A tyrosine in a surface loop is the most distinctive residue of this site on translation initiation factor IF-1, a small bacterial protein that helps start protein synthesis. Beside that loop lie strands bearing aliphatic side chains, a histidine and an arginine. The binder is a 120-residue nanobody. All structures and outcomes here are model predictions, and experiments might show something different.

Target sequence: MPKDDSIEVEGTVMEPLPNAMFRVVLDNGHKVLAHISGKMRMHFIRILPGDKVKVELSPYDLTRGRITYRAK

Starting nanobody sequence: QVKLQQSGGGLVQPGGSLRLSCAASESFSGLNLMGWYRQAPGNQRELVATILSFGGTKYADSVKGRFTISRDNAKNTVYLQMNNLEPGDTAVYYCNLRVLRSPTSQADYWGQGTQVTVSS

Here is the predicted structure of the unmutated complex.
């Protein structure tokens, strides 16, 4: 899946889920499941409920987003 | 069943403009994505532009600055305004709708295809 096709959206982490997934509520109120990016994992970034994040959504599979940034 | 009805294609000279439309037979309140893909003979279908139900867009590099995607949620319709058309834009254009039915389940719908031909 080409990286260039993803759409970046913003949201707030609701809760952690099994298998390193997170439930994220997007700014419009819609909920998606997302995992952290490999880069964030390599830097040991912790994701907690309430964190504001950027999520990449694939136009091919909306069921799995990718968290790429955590705002303070 | 959801139907996507496309319109607006045709033959145009280089530098010309066309507007494509795609109307869905139903409305969707959940997260959804509408978009346009194109396929020329002998090539793979490629993404042209997509737009989320709340407005986020993405364009292929080859069409940035020339094509504009928009949607009218009240009419369940997505549009593609194609300006400054080039022979390389010649393809069958397909409308696509993806709807997130649950956190783990999505439904995928395609329009019938509309020919766009750019030729002098």
């Amino acid at each position: 899946m080409p990286k260039d096709d993803s759409i970046e959206v913003e949201g707030t982490v609701m809760e952690p889920l099994p298998n390193a997934m997170f439930r994220v509520v997007l700014d419009n109120g819609h909920k998606v499941l997302a995992h952290i990016s490999g880069k964030m994992r390599m830097h040991f970034i912790r994701i907690l409920p309430g964190d504001k994040v950027k999520v990449e959504l694939s136009p091919y599979d909306l069921t799995r987003g990718r968290i790429t940034y955590r705002a303070k | 069943q959801v139907k996507l009805q496309q319109s607006g294609g045709g033959l145009v000279q280089p530098g010309g403009s066309l507007r494509l439309s795609c109307a869905a037979s139903e409305s969707f309140s959940g997260l959804n994505l509408m978009g346009w893909y194109r396929q020329a003979p002998g090539n793979q279908r490629e993404l042209v532009a997509t737009i989320l139900s709340f407005g986020g867009t993405k364009y292929a590099d080859s069409v940035k600055g020339r094509f504009t995607i928009s949607r009218d949620n009240a009419k369940n319709t997505v549009y593609l305004q194609m300006n400054n058309l080039e022979p390389g834009d010649t393809a069958v254009y397909y409308c696509n709708l993806r709807v997130l039915r649950s956190p783990t389940s999505q439904a995928d719908y395609w329009g019938q295809g509309t020919q766009v031909t750019v030729s002098s």

Residues are numbered sequentially along each chain, without an antibody numbering scheme. At the start, the target's tyrosine, Y60, lies against framework residue Y37 and CDR3 residue R98 of the binder. In CDR2, binder F54 rests among target V9, L26, N28 and H30, while in CDR3, binder Q106 hydrogen-bonds to the backbone of target Y60 and L62. Every edit is made in the binder, and each design is built on, and compared with, the best design so far.

## Design 1: position 103

The edit is P to E at position 103 in CDR3, where the proline touches target L33. The design is predicted to bind better, and E103 is carried forward. Glutamate keeps that contact and extends to target R23, forming a salt bridge. Reaching this arginine probably helps, although binder L47 and R98 also gain contacts, with target P59 and L62 respectively.

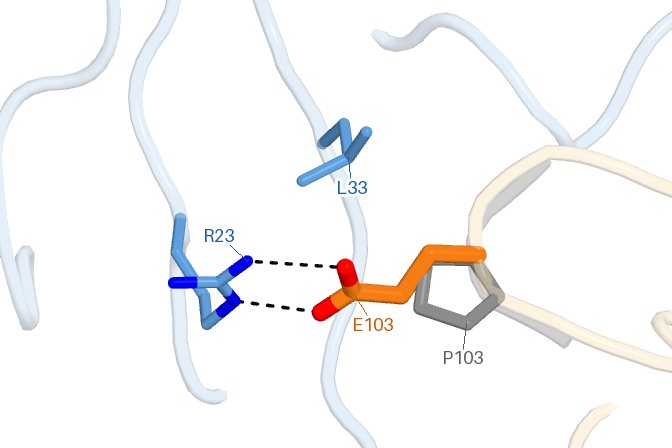
P to E at position 103 beside target R23 and L33, with the old side chain gray, the new one orange and target residues blue, as in all close-ups. Only one of the repeated predictions is pictured each time, with dashes for its possible hydrogen bonds; the text counts only contacts that most of the models share.

## Design 2: position 52

In CDR2, binder L52 sits against target I7 and L57. Changing L to R at position 52 is predicted to be severely damaging, and leucine stays. The model finds no reliable bound arrangement, so new contacts cannot be described. A long, charged side chain is plausibly a poor match for this nonpolar spot.

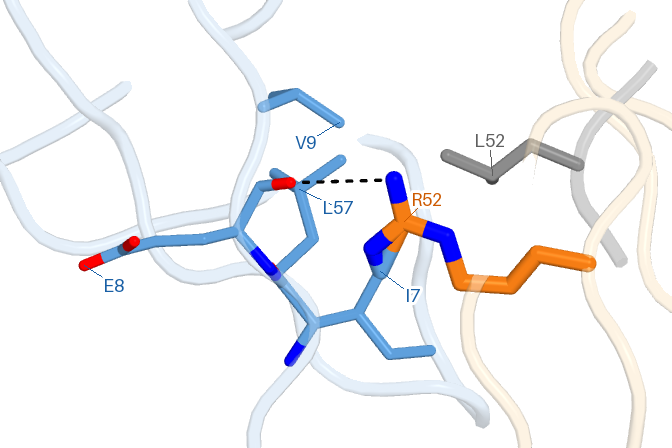
L to R at position 52, with target I7, E8, V9 and L57.

## Design 3: positions 31 and 58

This design combines L to F at position 31 in CDR1 with K to Y at position 58 in CDR2. The leucine touches target H30; the lysine contacts target D5 and I7 and hydrogen-bonds to the backbone of D4. Predicted binding is weaker, and neither edit is kept. F31 spreads across target L26, H30, V32 and L57, but Y58 loses the hydrogen bond and binder L52 loses target L57. Either edit could be responsible.

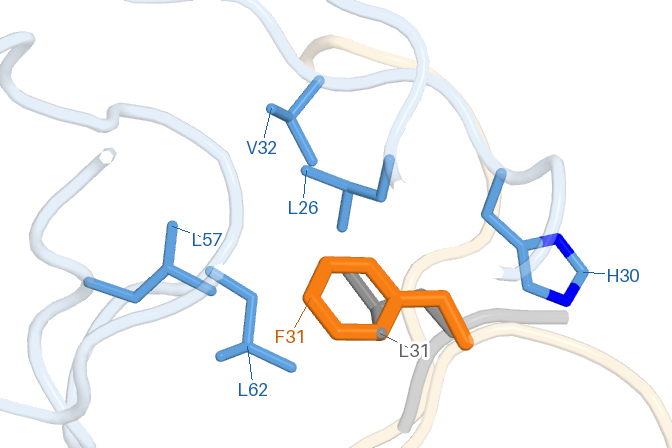
L to F at position 31, with target L26, H30, V32, L57 and L62.

## Design 4: positions 57 and 98

The edits are T to G at position 57 in CDR2 and R to V at position 98 in CDR3. The threonine only grazes target I7, whereas the arginine lies along target P59, Y60 and L62 and hydrogen-bonds to the P59 backbone. The pair is predicted to be advantageous, and both are carried forward. G57 remains marginal, and V98 touches only target L62. Binder L33 gains target I7, but several other contacts disappear. The contacts do not explain the gain, and neither edit can be credited alone.

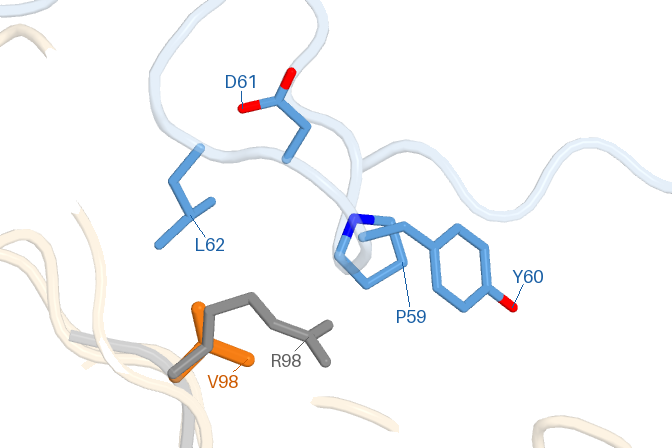
R to V at position 98, with target P59, Y60, D61 and L62.

## Design 5: position 52

Binder L52 now touches just target I7, and the edit is L to F at position 52. The design is predicted to bind far worse, so leucine remains. The ring reaches target I7, L57 and L62, while nearby binder F54 loses target H30. Since both arginine and phenylalanine fare badly, the likely constraint is space: a larger residue, even a nonpolar one, may displace its neighbours.

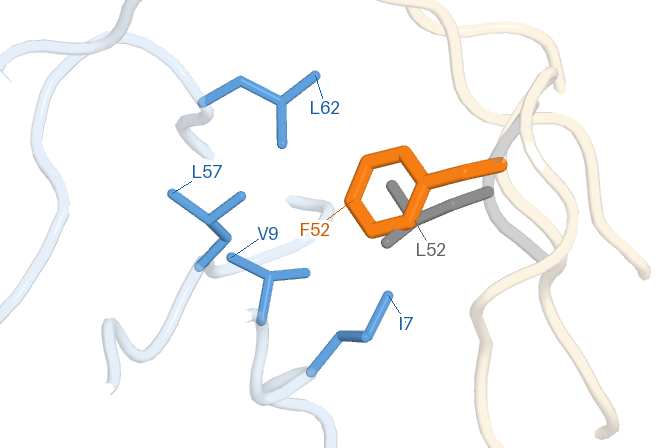
L to F at position 52, with target I7, V9, L57 and L62.

## Design 6: position 33

Next comes L to F at position 33 in CDR1, where the binder's leucine contacts target I7 and P59. This edit is predicted to weaken binding and is dropped. Phenylalanine keeps both partners and adds target L57, S58 and L62, but binder K58 loses its hydrogen bond to the target D4 backbone. The ring may shift the binder to make room for itself, at a cost that its wider contact does not repay.

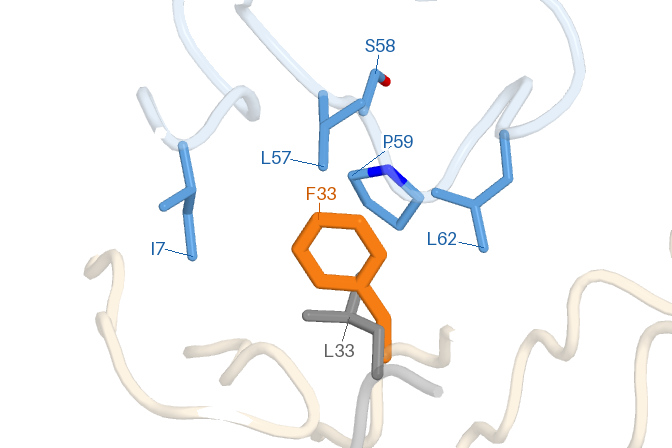
L to F at position 33, with target I7, L57, S58, P59 and L62.

## Design 7: position 53

Binder S53 in CDR2 has no consistent contact with the target. With S to D at position 53, the design is superior by the predicted score, and the edit is carried forward. Aspartate lies against target H30 and hydrogen-bonds to it, while binder L31 gains target L62. A carboxylate is a good acceptor for a histidine NH, so the edit probably gives an idle position a useful polar partner.

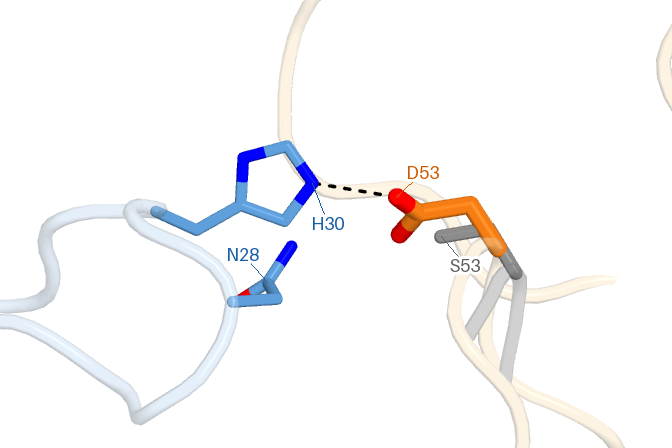
S to D at position 53, with target N28 and H30.

## Design 8: position 33

The edit is L to N at position 33, replacing the binder leucine that meets target I7 and P59. The model predicts worse binding, and leucine is retained. Asparagine only brushes target I7, P59 and L62, and binder E103 loses its packing against target R23. A polar amide probably offers little to this nonpolar surface. Together with the phenylalanine result, this suggests that both size and hydrophobicity matter here.

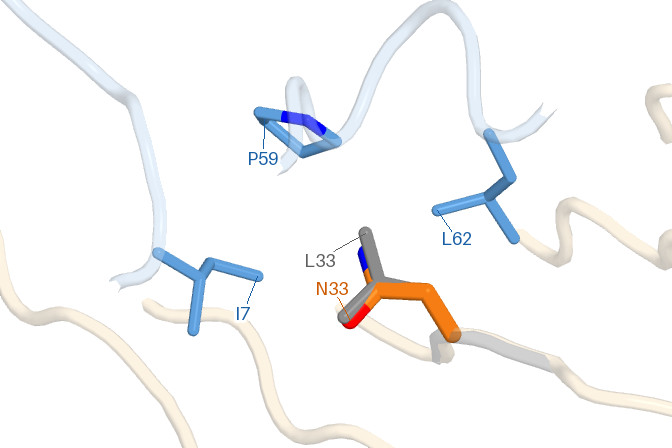
L to N at position 33, with target I7, P59 and L62.

## Design 9: position 58

In the best design so far, binder K58 only skims the target from D4 to I7. The edit K to H at position 58 is predicted to be tolerated, with no clear gain, and is not adopted. Histidine contacts target D4 and D5 and hydrogen-bonds to the D4 backbone. This stretch near the target's N-terminus may be too mobile or exposed for such contacts to add much.

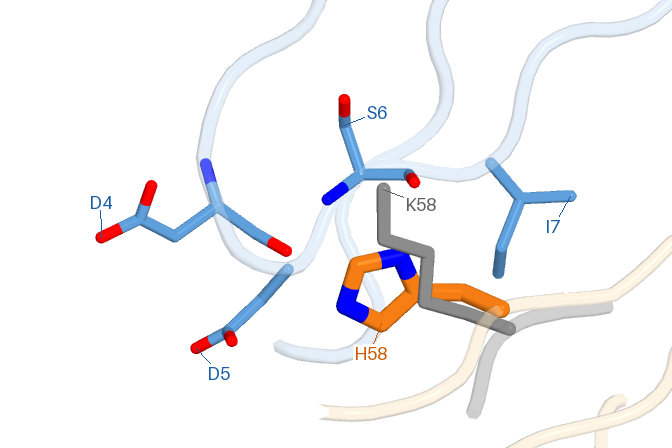
K to H at position 58, with target D4, D5, S6 and I7.

## Design 10: position 103

Binder E103 contacts target R23 and L33, with a salt bridge to the arginine. Exchanging E to H at position 103 is predicted to be damaging, and glutamate stays. Histidine touches only target L33, as the original proline did. Losing R23 with nothing in its place is the likely cost.

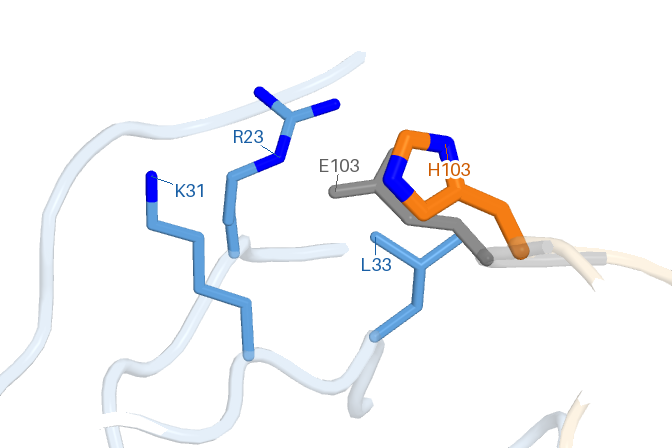
E to H at position 103, with target R23, K31 and L33.

## Design 11: position 100

The edit is L to A at position 100 in CDR3, where leucine rests on target L62 and T63. The design is inferior by the computed score and is set aside. Alanine makes no lasting contact, and packing is also lost between binder Y37 and target Y60, binder E103 and target R23, and binder Q106 and target T63. The leucine appears both to cover nonpolar surface and to hold the surrounding interface in place.

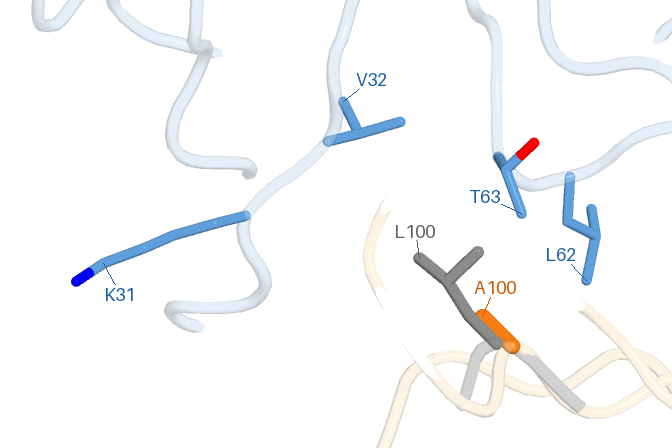
L to A at position 100, with target K31, V32, L62 and T63.

## Design 12: position 103

Here the edit is E to L at position 103, replacing the glutamate that pairs with target R23 and touches target L33. Predicted binding is essentially unchanged, and the best design so far keeps glutamate. Leucine lies against target R23, K31, V32 and L33. The salt bridge thus seems replaceable, perhaps because the hydrocarbon parts of arginine and lysine also offer a surface for nonpolar packing.

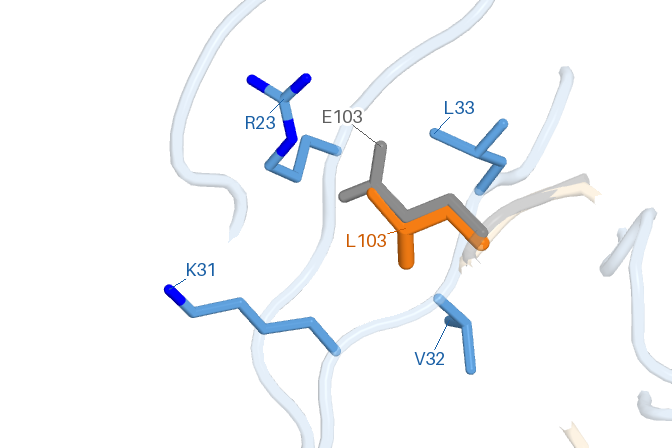
E to L at position 103, with target R23, K31, V32 and L33.

## Design 13: positions 33 and 50

This design pairs L to V at position 33 with T to Y at position 50 in CDR2. The leucine contacts target I7 and P59, and the threonine is at the fringe of I7. Together the edits are predicted to weaken binding, and both are discarded. V33 touches only target L62, while Y50 covers target D5, I7 and P59 and hydrogen-bonds to the D5 and I7 backbone. Valine may be too short, or tyrosine may crowd the site; the design cannot separate the two.

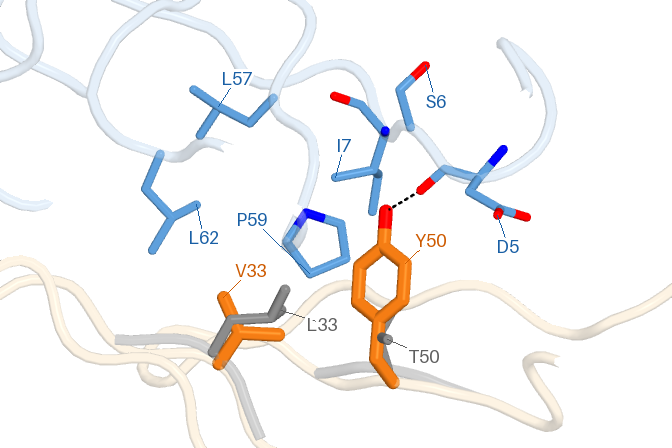
T to Y at position 50 and L to V at position 33, with target D5, S6, I7, L57, P59 and L62.

## Design 14: position 105

Binder S105 in CDR3 makes only glancing contact with target T63. The edit S to E at position 105 is predicted to be neutral and is not carried forward. Glutamate is just as distant from T63, so its charge probably faces solvent.

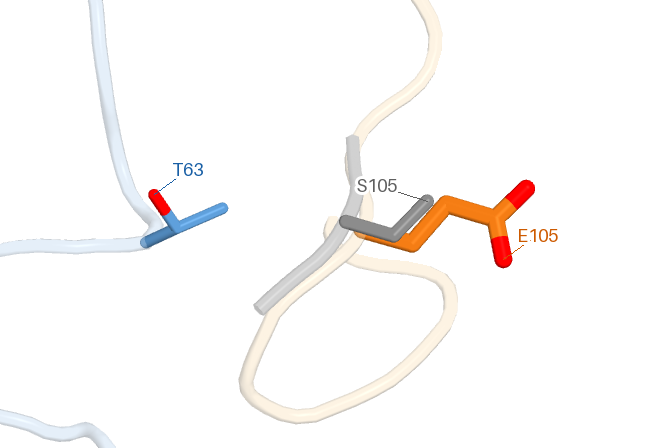
S to E at position 105, with target T63.

## Design 15: position 29

In CDR1, the edit is S to Q at position 29, where serine scarcely reaches target H30. The design is predicted to bind about as well, and serine stays. The longer glutamine still only grazes H30, which suggests that this position lies outside the working interface.

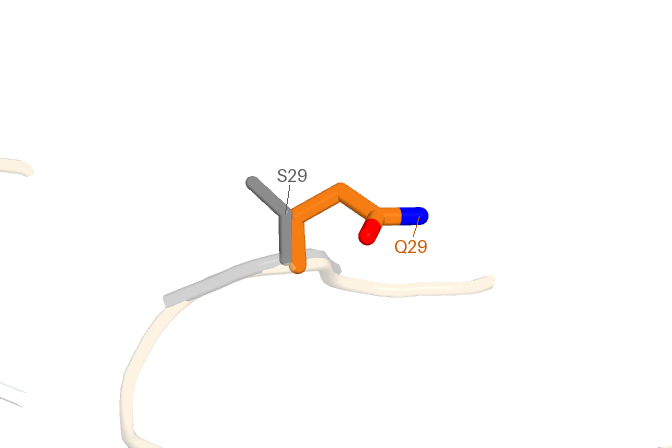
S to Q at position 29, with no target residue close enough to be drawn.

## Design 16: positions 53 and 103

The edits are D to Q at position 53 and E to F at position 103. The aspartate hydrogen-bonds to target H30, and the glutamate meets target R23 and L33. The combination is predicted to bind worse and is not kept. Q53 preserves the hydrogen bond, and F103 touches the same residues that leucine did, but binder F54 loses target L26. The cause could be the longer, uncharged residue at 53, the ring at 103, or both.

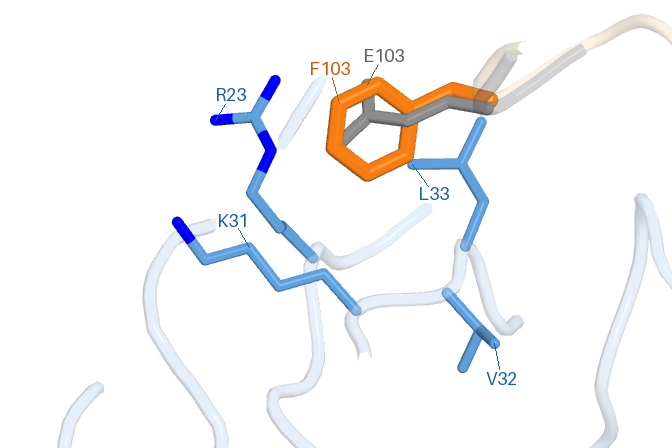
E to F at position 103, with target R23, K31, V32 and L33.

## Design 17: position 58

The edit K to R at position 58 replaces the lysine that hovers near target D4 to I7. It is predicted to be tolerated without benefit, so lysine remains. Arginine contacts target D4 and D5 and hydrogen-bonds to the backbone of D4 and S6. As with histidine, extra bonds to this segment seem to matter little.

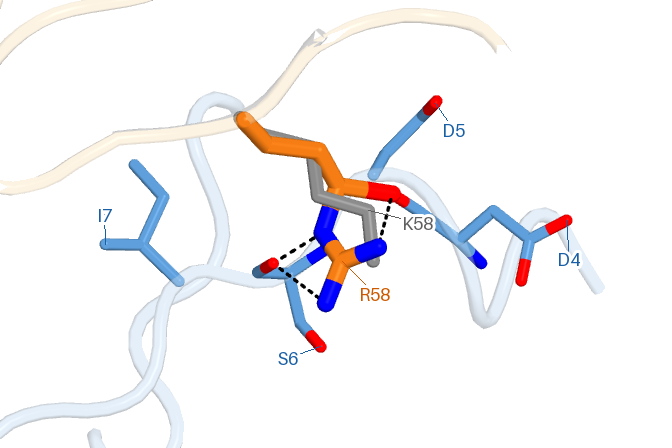
K to R at position 58, with target D4, D5, S6 and I7.

## Design 18: positions 31 and 104

This design makes L to N at position 31 and T to A at position 104 in CDR3. The leucine contacts target H30 and L62, while the threonine lightly brushes target L33 and T63. The pair is predicted to be highly damaging and is rejected. No dependable binding geometry emerges. Putting an amide in place of the well-engaged leucine is the likelier cause, though neither edit is tested alone.

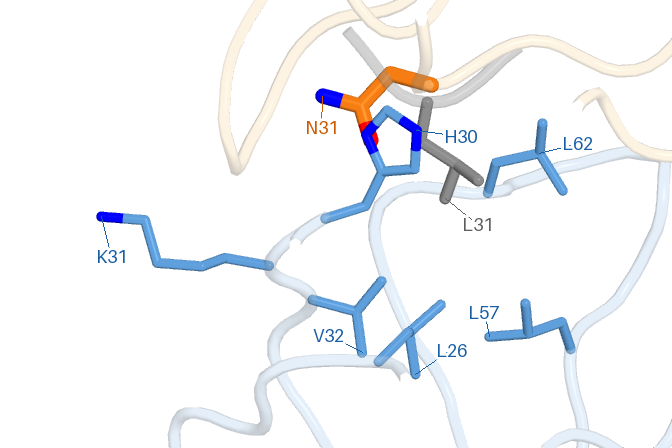
L to N at position 31, with target L26, H30, K31, V32, L57 and L62.

## The resulting design and what the site asks for

The best design overall is design 7, which carries D53, G57, V98 and E103. It is predicted to bind far better than the starting nanobody, and its interface is modelled with confidence.

Final nanobody sequence: QVKLQQSGGGLVQPGGSLRLSCAASESFSGLNLMGWYRQAPGNQRELVATILDFGGGKYADSVKGRFTISRDNAKNTVYLQMNNLEPGDTAVYYCNLVVLRSETSQADYWGQGTQVTVSS

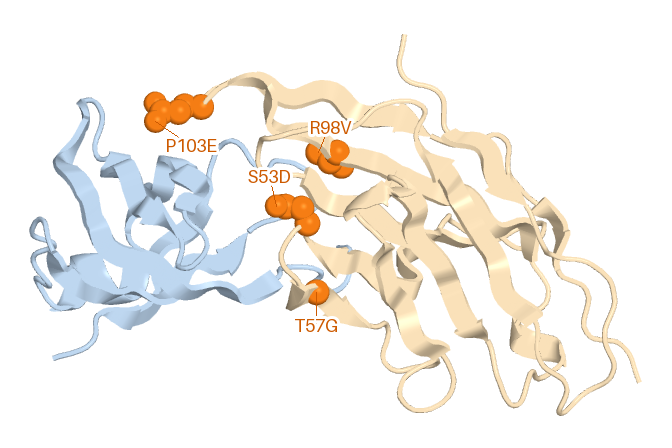
The whole final complex, with the target pale blue, the binder pale orange and the side chains that differ from the start as orange spheres.

The predictions favor a centre of medium-sized aliphatic side chains: leucines at binder positions 33 and 52 against target I7 and P59, at 100 against target L62 and T63, and probably at 31 against target H30 and L62. Binder V98 also meets L62, although its advantage appears only together with G57. Binder F54, Y37, L47 and Q106 keep their main contacts from start to finish, but their importance is untested.

Around that centre, the predictions favor aspartate at binder position 53 for target H30, and either glutamate or leucine at 103 to engage target R23 and L33. Binder positions 29, 58 and 105 accept the single edits tried without predicted gain. The models argue against aromatic rings at 33 and 52, arginine at 52, asparagine at 33, alanine at 100 and histidine at 103. On this surface, a side chain that fits the available space tends to fare better in the predictions than one that simply touches more of the target.